Interviewer: A proline in a loop marks this site on the target, a DUF2171 domain-containing protein from Cyanophyceae.

The target reads: MNVSQIKEHLPVYAEGPGGLEGASDTHIGNIDSVEGGNYVKLTKNNAPDGQHHWFPISWVRAVDERAVYLNKTVDEVAKELLNEQPAGV

The starting nanobody reads: EVQLVESGGGVVQPGGSLRLSCAASGFEVGYHGMYWYRQAAGIERELIASINVRGITKYVDSVKGRFTISRDNSENTMYLQMNSLRAEDTGLYYCTANLFRLDPDRGGYGADYWGQGTLVTVSS

Predicted starting complex, target first:
């Protein structure tokens, strides 16, 4: 995975609830920017609560021209998503 | 508000075809994995088809080759094309999606949304 592939506006997907194998994705937001090389900021416009959120770049499993895919489930995202800009960015 | 509304069900002879529609509001179908379930009288709902955000589709064996899931992002609608219908395909067909929600009081969670269903009857 190349960090430069993480482009503004790409949708971001967590692993959704179970279903037919390999079919489940859940949209959690869209890329605003990559901050400090360590965190990814999500846009307000695509957030369910209308606020910016952040996650560590280590959550990224894959990136393609259409989306960013996380190695986290929806439940894990819900517990660990940052509500404030991380320190040092 | 998130809503899913199925339509296109009806009565059809064995071997016939129907196209079901799932009109969505409150979210964009192109950003979400979406699913079709069916339920025959007296049994549990069965997941039968899914489409992910990349357009990859999966089916249970009993419908593979006969049913096709698709979507039209400009109409915000998912479809199920059902061909070669059999008596055992009779049932109530539901579309569903799982959405990530962030509420001030509840925090984050995945929420399942369901339509009311559309009835398909394959007469013997």
């Amino acid at each position: 995975m190349n960090v430069s592939q993480i482009k503004e506006h790409l949708p971001v997907y967590a692993e959704g609830p179970g279903g037919l194998e390999g079919a489940s994705d859940t949209h959690i937001g869209n890329i605003d920017s990559v901050e400090g090389g360590n965190y990814v900021k999500l846009t307000k416009n695509n957030a369910p609560d209308g606020q910016h959120h952040w996650f560590p770049i280590s959550w990224v499993r894959a990136v393609d021209e259409r989306a960013v895919y996380l190695n986290k489930t929806v439940d894990e995202v819900a517990k660990e998503l940052l509500n404030e800009q991380p320190a040092g960015v | 508000e998130v809503q899913l509304v199925e339509s296109g069900g009806g009565v059809v002879q064995p071997g016939g075809s129907l196209r079901l529609s799932c009109a969505a509001s409150g979210f964009e179908v192109g950003y979400h994995g979406m699913y079709w379930y069916r339920q025959a009288a007296g049994i549990e709902r069965e997941l039968i088809a899914s489409i992910n955000v990349r357009g990859i589709t999966k089916y249970v064996d009993s419908v593979k080759g006969r049913f096709t899931i698709s979507r039209d992002n400009s109409e915000n609608t998912m479809y199920l094309q059902m061909n070669s219908l059999r008596a055992e395909d009779t049932g109530l067909y539901y579309c569903t999606a799982n959405l990530f929600r962030l509420d001030p009081d509840r925090g984050g969670y995945g929420a399942d949304y369901w339509g009311q269903g559309t009835l398909v009857t394959v007469s013997s």

Designer: That is the target's Pro48, numbering sequentially along each chain. All structures here are computer models, and all binding effects are predicted from them rather than measured.

Interviewer: What comes of changing the binder's histidine 32 to serine and phenylalanine 100 to valine?

Designer: The mutant underperforms the start in silico. Originally, His32 in CDR1 rests on target His27, and Phe100 in CDR3 sits among target Ile28, Pro48, Val77, Ala78 and Leu81. Valine may underfill that hydrophobic patch, but the mutant has no reliable pose.

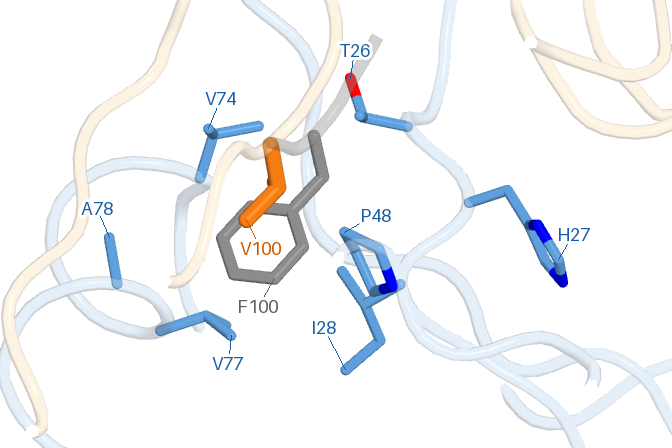
Phenylalanine 100 to valine, old side chain gray and new orange, with target residues including Ile28, Pro48 and Val77 in blue. Each close-up shows one of several predicted models, with close polar atoms joined by dashes; some don't hold up in repeat predictions, and the text doesn't count them.

Interviewer: And isoleucine 51 to tyrosine, phenylalanine 100 to serine and leucine 102 to methionine?

Designer: This also underperforms in silico, so the start remains the incumbent. Ile51 only grazes target Ala23, while Leu102 lies against target Pro48, Asp49 and His53. Polar serine seems ill suited to Phe100's patch, though the new pose is too uncertain to interpret.

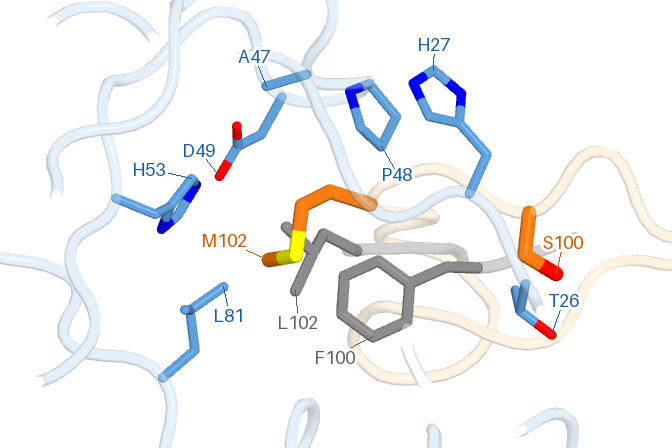
Phenylalanine 100 to serine and leucine 102 to methionine, near target Pro48, Asp49 and His53.

Interviewer: What about glycine 108 to leucine?

Designer: It outperforms the incumbent by a wide margin in silico and replaces it. This CDR3 glycine hardly reaches target Ala78, whereas leucine packs against Pro48, probably burying more nonpolar surface, although binder Leu102 leaves target His53.

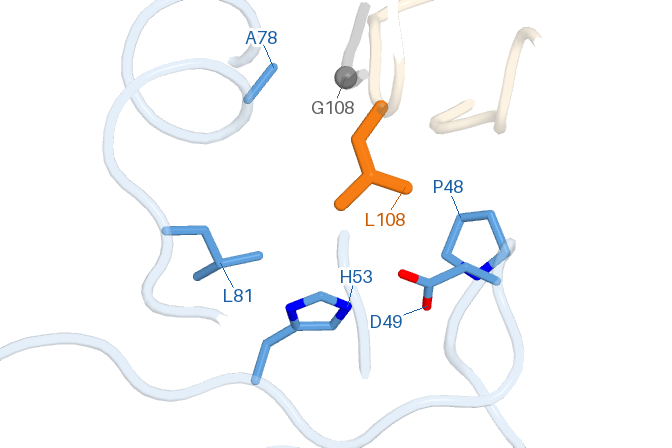
Glycine 108 to leucine, near target Pro48, Ala78 and Leu81.

Interviewer: Tyrosine 31 to valine?

Designer: It ties in silico, and tyrosine stays. Both residues hydrogen-bond to target Tyr13 through their backbone, which may explain the tolerance.

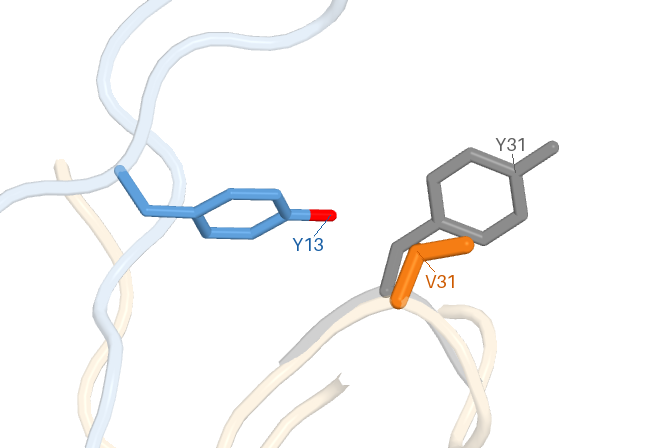
Tyrosine 31 to valine, beside target Tyr13.

Interviewer: How about histidine 32 to asparagine with leucine 102 to alanine?

Designer: The pair outperforms in silico and is carried forward. Where histidine now just brushes target Asp25 and His27, asparagine hydrogen-bonds to the His27 backbone. Alanine keeps contact with target Pro48 and Asp49, while binder Leu108 shifts from Pro48 to Ala78 and Leu81. Either edit could be responsible.

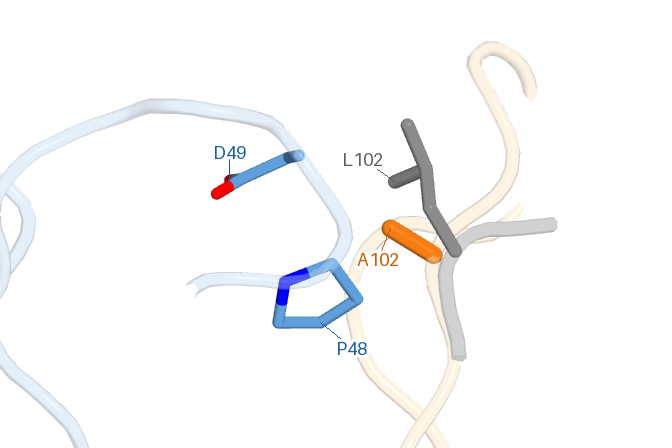
Leucine 102 to alanine, beside target Pro48 and Asp49.

Interviewer: Arginine 101 to valine?

Designer: Performance is level in silico, so arginine remains. Both side chains only skim target Pro48. Binder Leu108 swings back toward that proline, with no evident net benefit.

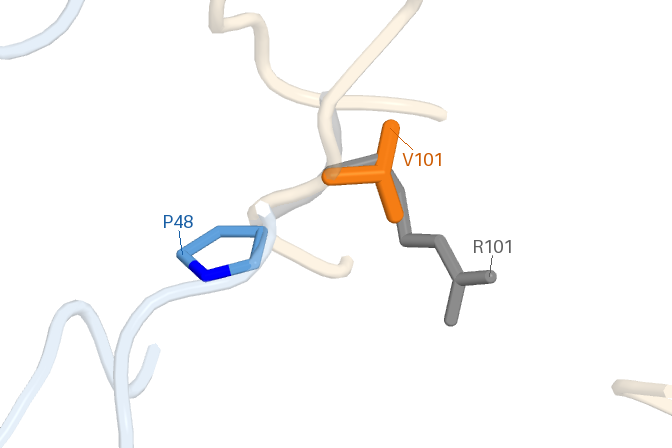
Arginine 101 to valine, beside target Pro48.

Interviewer: Suppose glycine 33 to alanine accompanies arginine 101 to valine.

Designer: That mutant underperforms in silico and is dropped. Alanine keeps glycine's backbone hydrogen bond to target Asp25 and adds packing against Ser24 and Asp25, but binder Val53 loses its own bond to Asp25. Since the valine edit alone is neutral, the added methyl probably crowds this target strand.

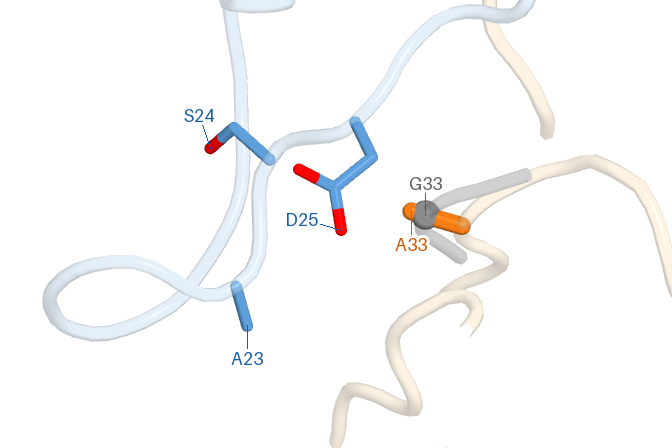
Glycine 33 to alanine, beside target Ala23, Ser24 and Asp25.

Interviewer: Leucine 99 to isoleucine with phenylalanine 100 to threonine?

Designer: In silico, it underperforms heavily. Position 99 goes from marginal contact with target Thr26 to nothing steady. Threonine hydrogen-bonds to the backbone of target His27 but gives up the ring's whole hydrophobic patch, the likelier cause.

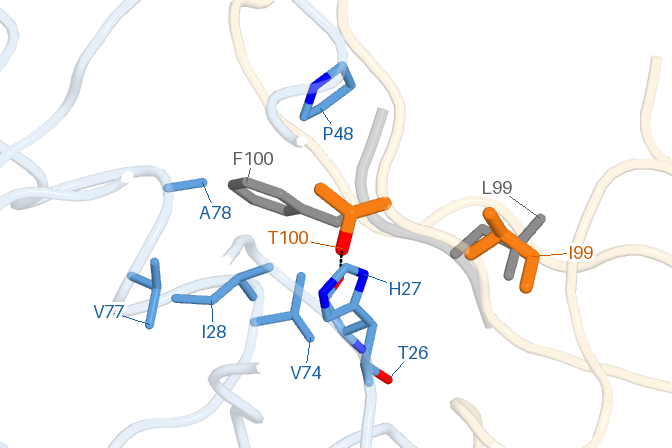
Leucine 99 to isoleucine and phenylalanine 100 to threonine, near target Thr26, His27 and Val77.

Interviewer: What does asparagine 98 to tyrosine do?

Designer: It matches the incumbent in silico and is not kept. Both residues touch target Pro17 and hydrogen-bond to Thr26, tyrosine through its backbone. Tyrosine also reaches the target's helix, packing against Val74 and bonding to Asp75. Those added contacts leave the tie unexplained.

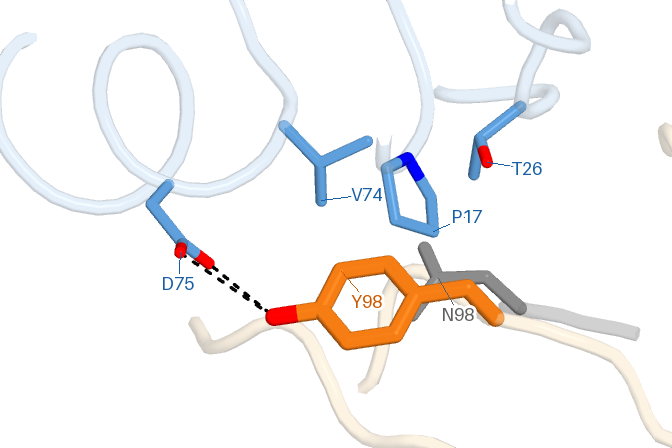
Asparagine 98 to tyrosine, among target Pro17, Thr26, Val74 and Asp75.

Interviewer: And valine 53 to arginine, in CDR2?

Designer: Arginine underperforms in silico. It preserves valine's packing against target Tyr13 and Asp25 and adds a hydrogen bond to Tyr13, but brings a positive charge near target Arg66. Repulsion may outweigh the new bond.

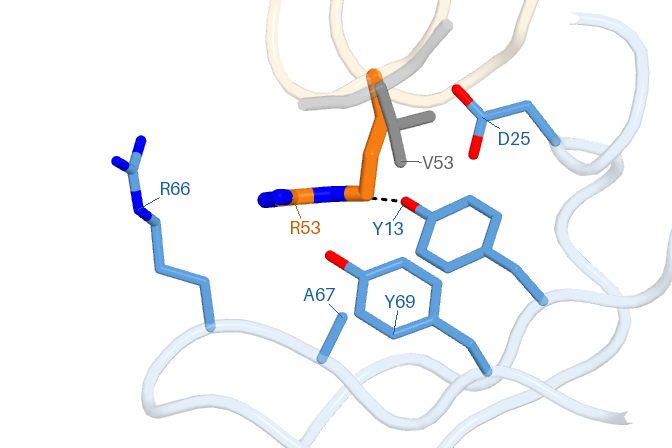
Valine 53 to arginine, near target Tyr13, Asp25 and Arg66.

Interviewer: What of valine 53 to aspartate, with asparagine 32 to histidine?

Designer: Together they underperform badly in silico. Aspartate hydrogen-bonds to target Tyr13 but loses Asp25, a fellow acid, while histidine forfeits the bond to target His27. Position 53 may dislike either charge, though these two edits cannot be separated.

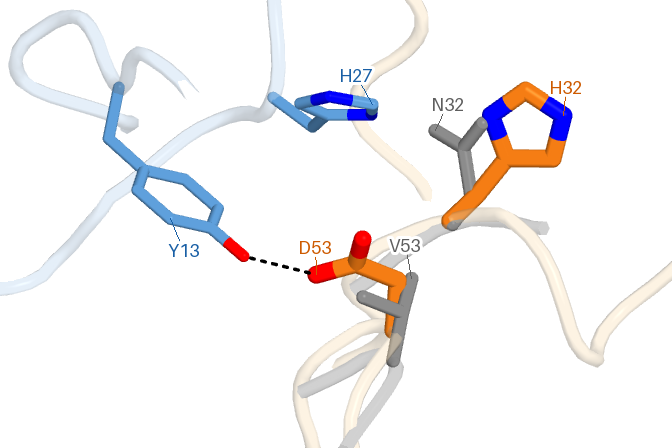
Valine 53 to aspartate and asparagine 32 to histidine near target Tyr13 and His27, with the old binder overlaid on the new pose.

Interviewer: Take tyrosine 59 to phenylalanine, asparagine 98 to tyrosine and arginine 101 to valine.

Designer: The trio outperforms in silico and becomes the incumbent. Tyr98 again reaches target Val74 and Asp75, while positions 59 and 101 still only graze target Leu20 and Pro48, respectively. Binder Lys58 gains a salt bridge to target Glu21, and Leu108 adds target Pro48 and Asp49. The edits at 98 and 101 are neutral singly, and that at 59 never appears alone, so none earns sole credit.

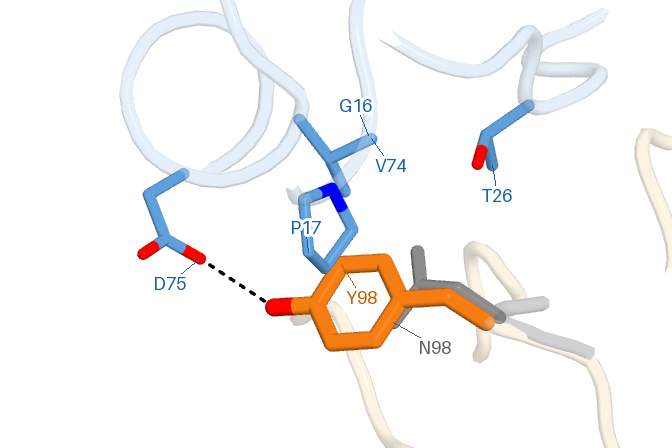
Asparagine 98 to tyrosine, near target Gly16, Pro17, Val74 and Asp75.

Interviewer: Tyrosine 31 to phenylalanine?

Designer: The two are about even in silico, so tyrosine stays. The ring keeps target Pro11 and loses His27, suggesting that the hydroxyl matters little.

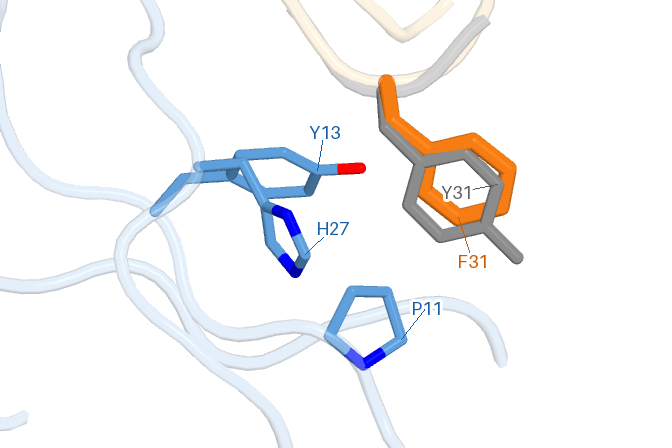
Tyrosine 31 to phenylalanine, near target Pro11, Tyr13 and His27.

Interviewer: How do valine 101 to arginine and leucine 108 to glycine fare?

Designer: They underperform by a long way in silico. Position 101 stays peripheral, but glycine surrenders leucine's contacts with target Pro48, Asp49, His53 and Ala78. Given the earlier single edits, the missing leucine is the probable cause.

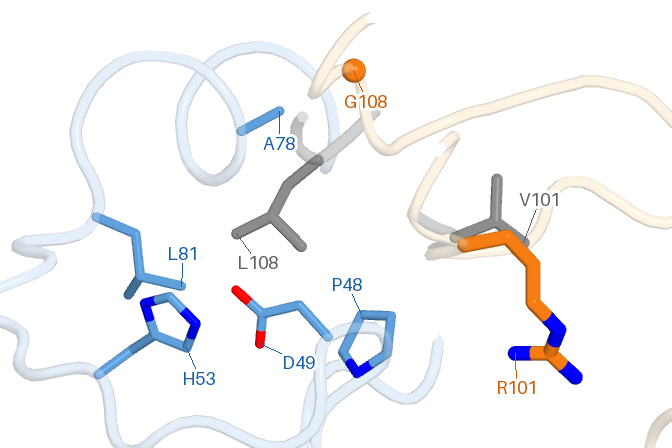
Valine 101 to arginine and leucine 108 to glycine, near target Pro48, His53 and Ala78.

Interviewer: Tyrosine 31 to histidine with asparagine 32 to leucine?

Designer: This mutant sharply underperforms in silico. Histidine trades packing against target Pro11 and His27 for hydrogen bonds to Tyr13 and the His27 backbone. Leucine's side chain cannot replace asparagine's bond to His27. Position 31 tolerates other edits, which casts suspicion on leucine without isolating it.

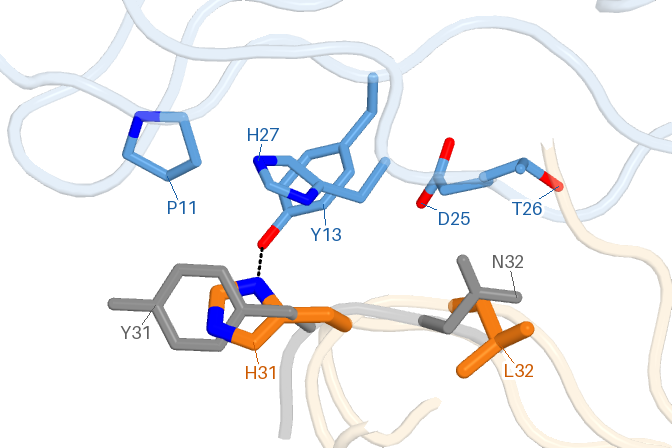
Tyrosine 31 to histidine and asparagine 32 to leucine, near target Tyr13, Asp25 and His27.

Interviewer: And tyrosine 98 to asparagine, valine 101 to leucine and leucine 108 to glycine?

Designer: In silico, the combination greatly underperforms the incumbent. Asparagine keeps target Pro17 and Thr26 but loses Val74 and Asp75, position 101 remains marginal, and glycine makes no lasting contact. The salt bridge to target Glu21 also disappears. Lost CDR3 packing plausibly explains much of the fall.

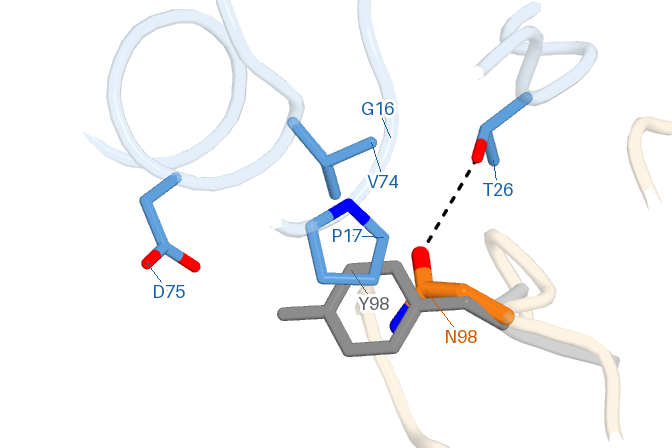
Tyrosine 98 to asparagine, near target Pro17, Thr26, Val74 and Asp75.

Interviewer: Which design is best overall?

Designer: The incumbent carrying Asn32, Phe59, Tyr98, Val101, Ala102 and Leu108, which far outperforms the start in silico and has a confidently modelled interface.

Its sequence is: EVQLVESGGGVVQPGGSLRLSCAASGFEVGYNGMYWYRQAAGIERELIASINVRGITKFVDSVKGRFTISRDNSENTMYLQMNSLRAEDTGLYYCTAYLFVADPDRGLYGADYWGQGTLVTVSS

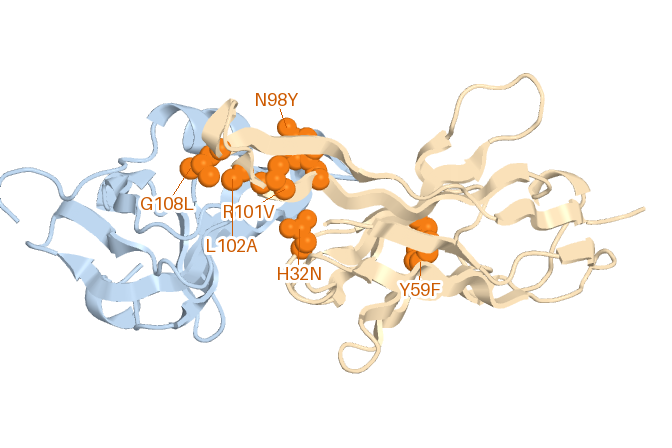
The whole complex, target pale blue and binder pale orange, with side chains that differ from the start as orange spheres.

Interviewer: So what does this target want from a binder?

Designer: The predictions favor large hydrophobic side chains around target Pro48 and the nearby helix: leucine at binder position 108, the clearest single gain, and apparently phenylalanine at 100. Alanine seems sufficient at 102, and tyrosine at 98 accompanies a gain only in combination.

Along the target strand from Ser24 to His27, they favor hydrogen bonding and a close fit, with the binder's Asn32, Gly33 and uncharged Val53. Binder positions 31 and 101 look more forgiving. The models argue against shrinking 100 or 108, enlarging 33 or charging 53, and an extra hydrogen bond is no guarantee of better predicted binding.